Substitutions in a minibinder against a ketopantoate reductase C-terminal domain-containing protein

The target was the ketopantoate reductase C-terminal domain-containing protein from Burkholderiales.

Target sequence: MLDAAGLPTTASEDIRRDLWVKLLGNACANPLSVLTQASTDRLLDDAHTRAAYAQLMGECLAIGKAAGLAIEIDIATRMAQSRALGTVKTSMLQDLEAGRALELDAILGAPLECAARLGVEAPLMRTVLALARLRATPAG

Starting binder sequence: DDDDERKLVIVEIYDKETGELVYRVSAYVDNDDEEDYFLFRVLMAGILNDLDFFGKYTMKIIEIKV

Modelled complex:
Amino acid sequence: MLDAAGLPTTASEDIRRDLWVKLLGNACANPLSVLTQASTDRLLDDAHTRAAYAQLMGECLAIGKAAGLAIEIDIATRMAQSRALGTVKTSMLQDLEAGRALELDAILGAPLECAARLGVEAPLMRTVLALARLRATPAG
Amino acid sequence: DDDDERKLVIVEIYDKETGELVYRVSAYVDNDDEEDYFLFRVLMAGILNDLDFFGKYTMKIIEIKV
């Protein structure tokens, strides 16, 4: 009974926009929290990690724009919203602490592949992915 | 907490001009994080399959609590 449960509540293009906006939050907060072991509020309160967070968000937005996603996001406002929620550890940091696999391909790997095909430069995202992958790898 | 909301999540992708169903994929997820990762994978796969994804297709998400 697939169609009856969800049909009245699904919005058209807003769902794709909302999903991309959620991806932005994950792509910025999760890998940085794994690398720093800091909650989102700490990432956004420190001026240097806040700048890295903003650059990642800008890289994600550039990818979406190149892919034809027509959204306008005020980065400062979106970061303030994330700060307001940010005393809880990110899901990826919780995964790291529990020894679970990290979802780096979905959050950073795939967006980076999109960037390459679209001709969008995402150097911080690439660096963060490389660092996060090593952080997730057991010392052997 | 996160493991209280097991759902079947179904994504349907339609051609905007014809209205035809182009692709359907589903997954059982045990929490909001698993749902998010599934949806991100589907969105990224759509874009990687056709870089005009946002211009050509619509996406519908159906959630069924189990």

Every structure and outcome here reflects how a prediction model saw the interface, and none was measured in a laboratory.

1. Y37L, in the binder's first helix, was level with the starting design by the score. Y37 had hydrogen-bonded to target S91 and rested against target E103 and I107. Leucine kept the packing but, lacking a hydroxyl, lost the bond. The binder also shifted, gaining some contacts and losing others, which may have masked any cost. The starting design remained the running best.

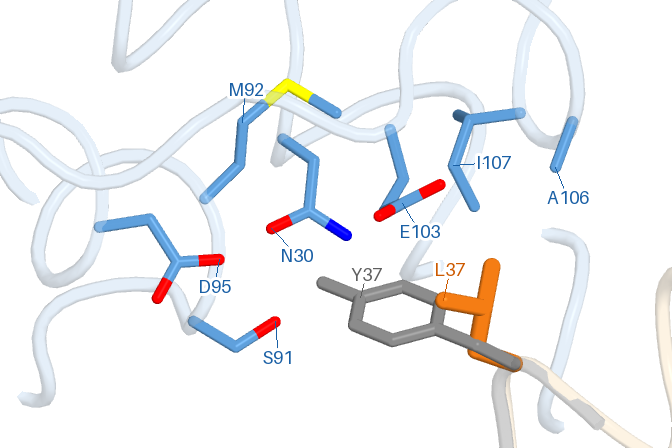
Y37L is shown near target S91, E103 and I107, with the old side chain gray, the new one orange and target residues blue. The close-ups each come from a single predicted structure, whose polar contacts are dashed; the text goes by what most predictions agree on, which may be fewer bonds.

2. I62M, in the third strand, left the binder about as likely to bind, by the model. Isoleucine had made no lasting contact with the target, and methionine only grazed target T9, probably too little to matter. The substitution was not kept.

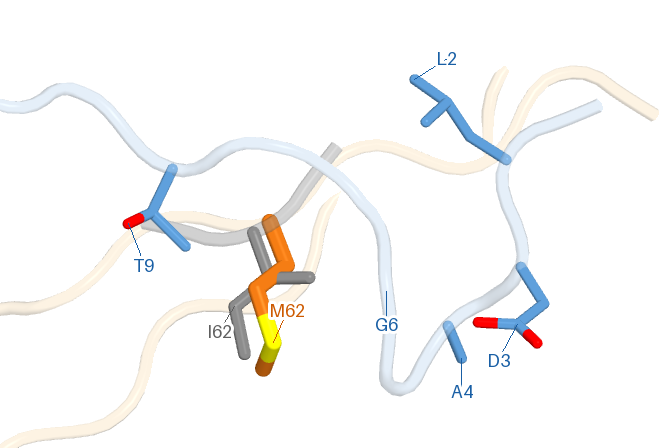
I62M is shown with target L2, D3 and T9.

3. The loop mutant F54I outperformed the running best in silico and took its place. Both residues made a backbone hydrogen bond to target R16 and lay against target R16, A67, G68 and L69. Elsewhere, binder I47 gained contact with target A67, while binder M44 lost target L23. The smaller, branched side chain may have let the binder settle more comfortably beside this target loop, although the contacts at position 54 did not explain the gain.

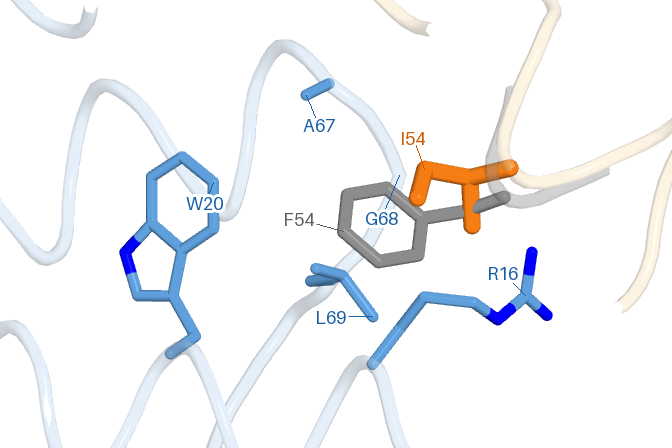
F54I is shown with target R16, A67, G68 and L69.

4. M44Y, in the first helix, was inferior by the score and was dropped. Methionine had sat against target W20, A110 and P111. Tyrosine kept these partners, added target L23 and A106, and hydrogen-bonded to the A106 backbone. More contacts thus did not mean a better design. A rigid ring with a polar tip may have suited this largely nonpolar site less well than a flexible chain.

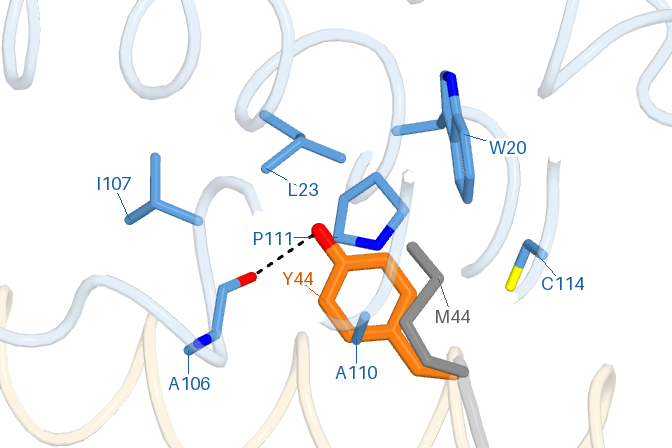
M44Y is shown among target W20, L23, A106, A110 and P111.

5. E63D, in the third strand, underperformed in silico and was set aside. The backbone of E63 had hydrogen-bonded to that of target T10, whereas aspartate made no stable contact. Binder F40 also traded target L19 and K22 for W20, and binder Y37 lost target A106. The charge was unchanged, so aspartate's lower tendency to form strands was one possible cause.

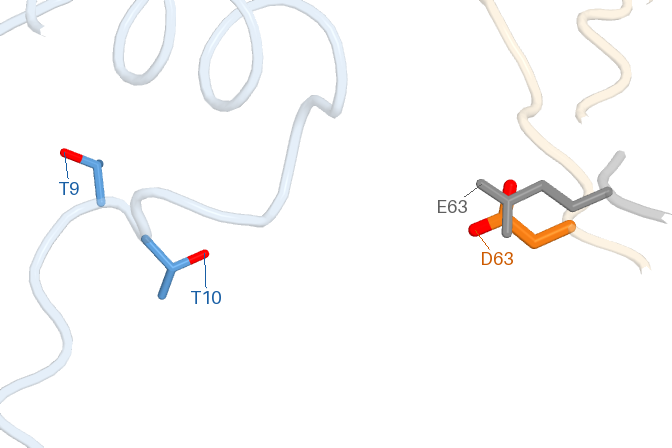
E63D is shown beside target T9 and T10.

6. By the model, the loop mutant L51F was less likely to bind than the running best. Phenylalanine met target R117 and L118, just as leucine had, so the contacts gave no clear reason. The broad, flat ring may have fitted that surface less well. Leucine was retained.

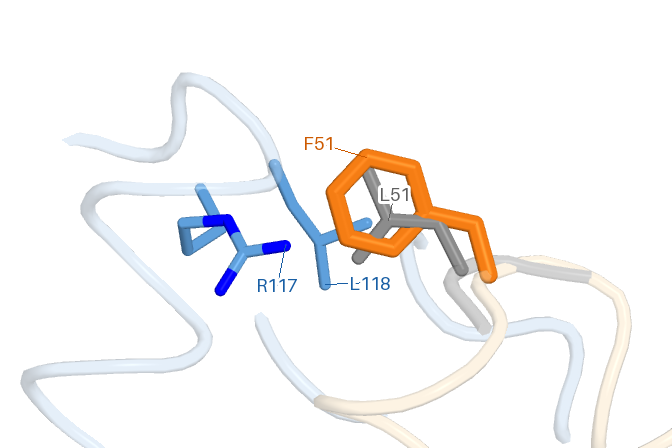
L51F is shown with target R117 and L118.

7. L51Q, at the same loop position, was inferior to the running best by the score. Glutamine stayed against target L118 but replaced the packing against target R117 with a hydrogen bond to its backbone. A polar amide must give up water to enter an interface, and the new bond may not have repaid that cost and the lost packing. Leucine again stayed.

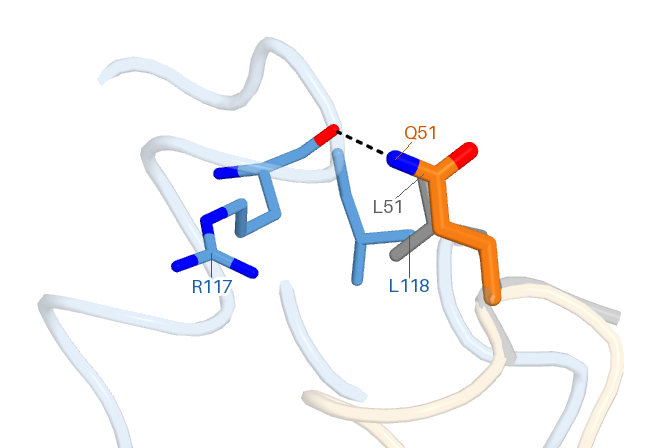
L51Q is shown with target R117 and L118.

8. With F40Y, in the first helix, the binder was more likely to bind, by the model. Phenylalanine had contacted target L19, K22, L23, N26 and I107. Tyrosine remained against L19, L23 and I107 and formed hydrogen bonds to target N26 and the backbone of target L23. The added hydroxyl apparently found polar partners while the ring kept its hydrophobic seat. This mutant, carrying F54I+F40Y, became the running best.

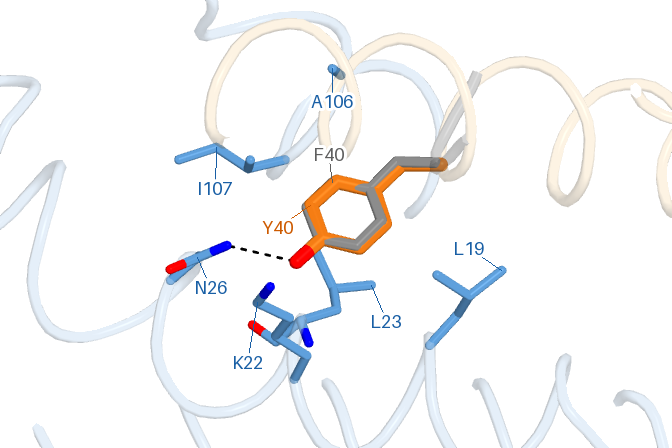
F40Y is shown among target L19, L23, N26 and I107.

9. M44Y, now tried with Y40 one helical turn away, underperformed in silico by a wide margin. Tyrosine preserved methionine's contacts with target W20, A110, P111 and C114, again added target L23 and A106, and again bonded to the A106 backbone. Its poor showing in both backgrounds suggested that the site accommodated the bulky ring badly, despite those additions. Methionine was kept.

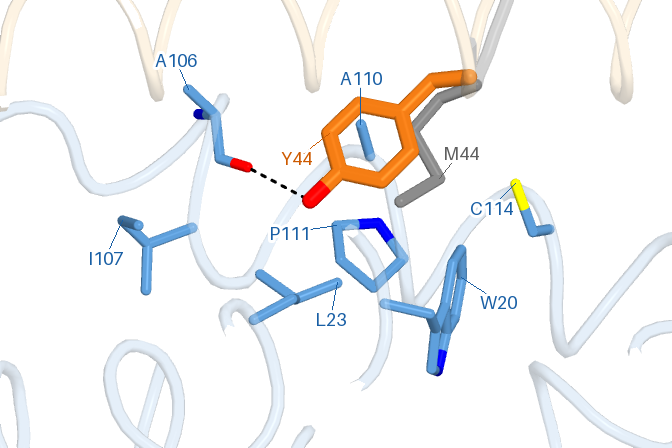
M44Y is shown with target W20, L23, A106, A110, P111 and C114.

10. E63R, in the third strand, performed about as well as the running best in silico and was not adopted. In this background neither glutamate nor arginine held a consistent contact with the target, which probably explained why reversing the charge mattered so little.

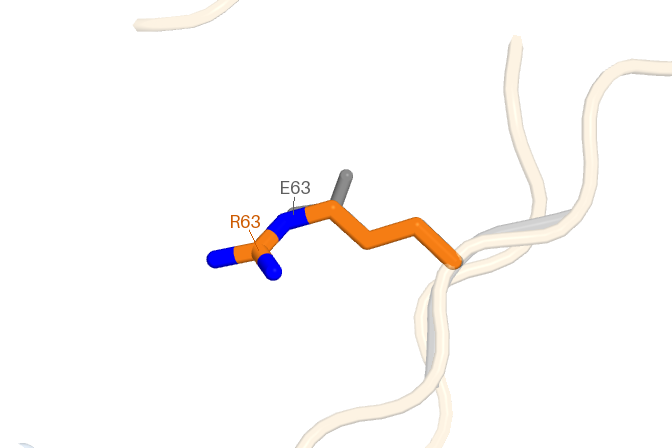
E63R is shown with no target residue near enough to be drawn.

11. The loop substitution F53S made the binder far less likely to bind, by the model, and was discarded. Both residues only brushed target R16, so the direct contact did not account for the drop. Elsewhere, binder L51 lost target R117 and L118, and binder Y40 exchanged target L19 for K22, while binder D52 gained a backbone hydrogen bond to target R16 and binder I62 reached target T9. The phenylalanine may have supported the loop shape that positioned its neighbours.

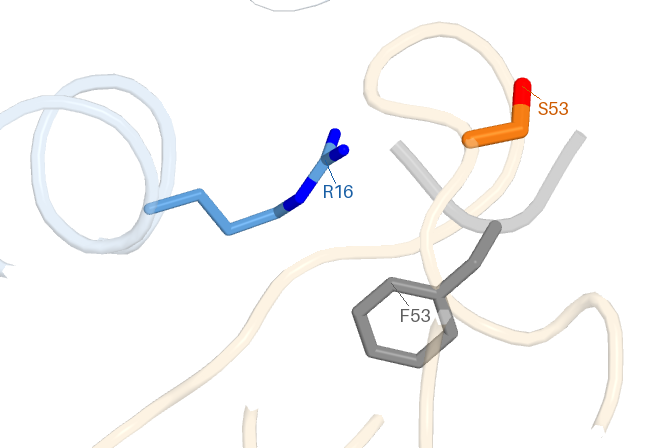
F53S is shown near target R16, with the old binder laid onto the new pose.

12. By the score, I54A, in the same loop, was inferior to the running best. Alanine kept the backbone hydrogen bond to target R16 and the contact with target G68, but no longer packed against target R16, A67 or L69. Binder F53 gained contact with target R16, evidently without making up the difference. A methyl group was probably too small to cover this patch, and isoleucine stayed.

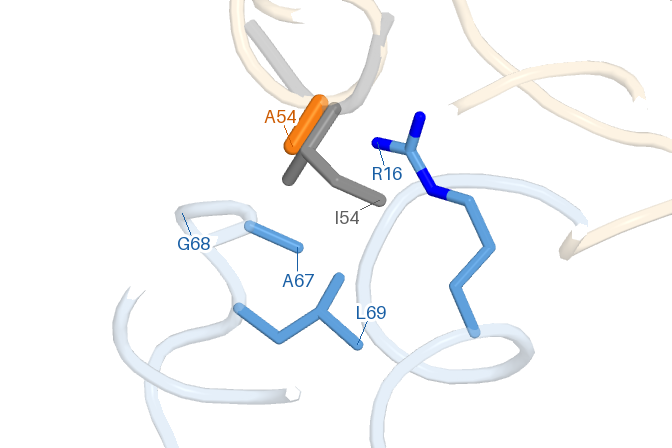
I54A is shown with target R16, A67, G68 and L69.

13. D33R, in the first helix, made no appreciable difference by the score. Aspartate had scarcely reached target S91, whereas arginine lay against it and formed a salt bridge with target D95. Salt bridges open to water often contribute little, which may have been the case here. The running best was unchanged.

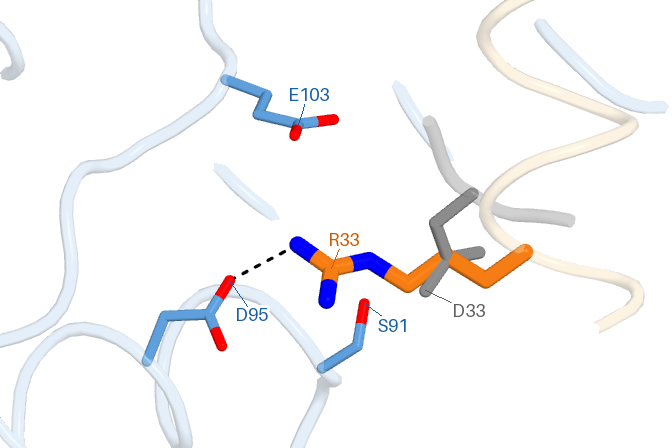
D33R is shown with target S91, D95 and E103.

14. M59K, in the third strand, greatly underperformed in silico and was not kept. Methionine had nestled against target I15 and R16, but lysine left them and only skimmed target T9 and T10. The binder shifted: its Y40 lost target L19 and the hydrogen bond to the target L23 backbone, and its L51 lost target R117, although its F53 gained target R16. Placing a charge beside a hydrophobic residue and a positive arginine plausibly unsettled the wider interface.

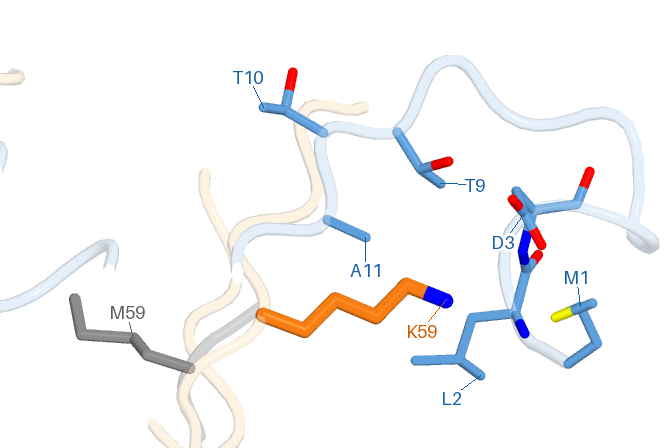
M59K is shown near target T9 and T10, with the old binder laid onto the new pose.

15. Y40I, in the first helix, was far inferior by the score, so tyrosine was retained. Isoleucine contacted only target L23, giving up target L19 and I107 as well as the hydrogen bonds to target N26 and the L23 backbone. Binder Y37 and L48 also lost their packing against target A106 and R117, respectively. Hydrophobicity alone seemed insufficient at a position where the ring supplied reach and the hydroxyl supplied polar bonds.

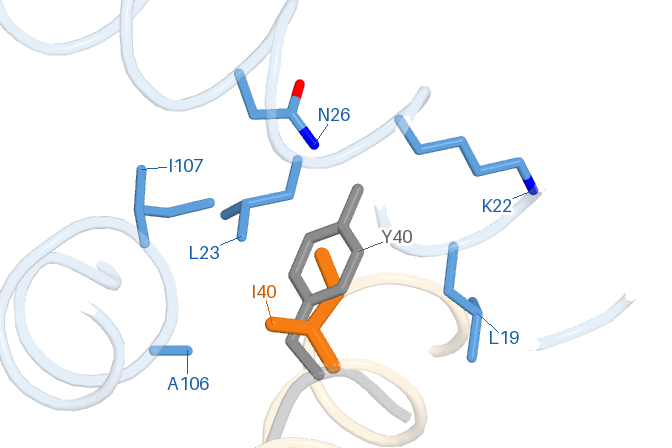
Y40I is shown among target L19, L23, N26 and I107.

16. The loop mutant F53I underperformed the running best in silico and was dropped. Phenylalanine's faint contact with target R16 disappeared. Farther away, binder Y40 and L43 lost target L19, and Y40 lost its bond to the target L23 backbone, while binder I62 gained target L7. As with serine, the effect looked indirect. The milder penalty suggested that a hydrophobic side chain could fill part of the ring's structural role.

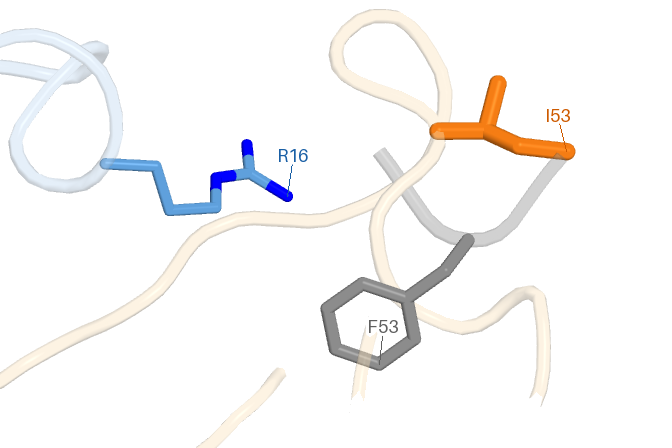
F53I is shown near target R16.

17. I54F, which restored the original loop residue, left the binder less likely to bind, by the model. Phenylalanine still lay against target R16, A67, G68 and L69, and binder F53 gained contact with R16, but the backbone hydrogen bond from position 54 to R16 was lost. Since F54 had made that bond in the starting design, side-chain shape was the more consistent explanation for the preference. Isoleucine was kept.

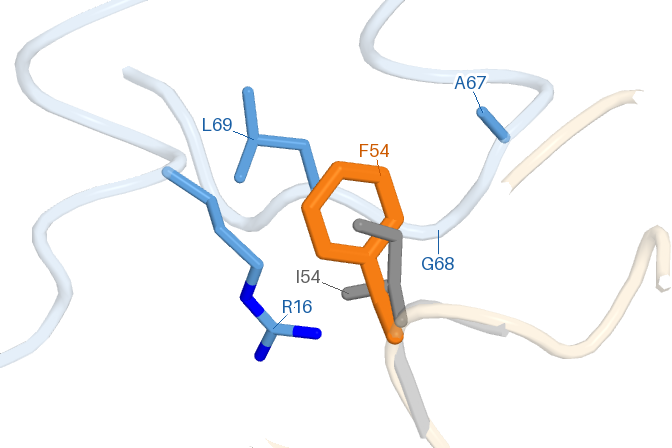
I54F is shown with target R16, A67, G68 and L69.

The best design overall carried F40Y+F54I. It far outperformed the starting design in silico, and its interface was predicted with confidence.

Final binder sequence: DDDDERKLVIVEIYDKETGELVYRVSAYVDNDDEEDYFLYRVLMAGILNDLDFIGKYTMKIIEIKV

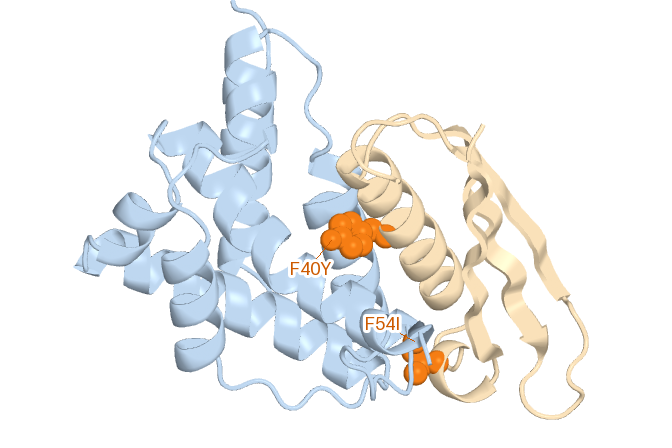
The final complex is shown with the target pale blue, the binder pale orange and the side chains changed by F40Y+F54I as orange spheres.

Against this target, the predictions favored a binder helix with a largely hydrophobic face. Binder Y37, L39, Y40, L43, M44, I47 and L48 covered a surface that included target L19, W20, L23, I107, A110, P111 and C114, flanked by salt bridges from binder D36 to target K22 and binder R41 to target E103. Within that face, only positions 37, 40 and 44 were varied. Position 40 did best with tyrosine, combining an aromatic ring with hydrogen bonding, position 44 preferred flexible methionine to tyrosine, and position 37 tolerated leucine.

Beyond the helix, the predictions favored medium-sized nonpolar side chains on the binder: leucine at 51 against target R117 and L118, isoleucine at 54 against target R16 and A67 to L69, and methionine at 59 against target I15 and R16. They also favored phenylalanine at 53, despite its minimal direct contact. The binder changes most to be avoided were removing the ring at 40 or 53, placing tyrosine at 44 and introducing a positive charge at 59. Phenylalanine or glutamine at 51, alanine or phenylalanine at 54 and aspartate at 63 were also disfavored.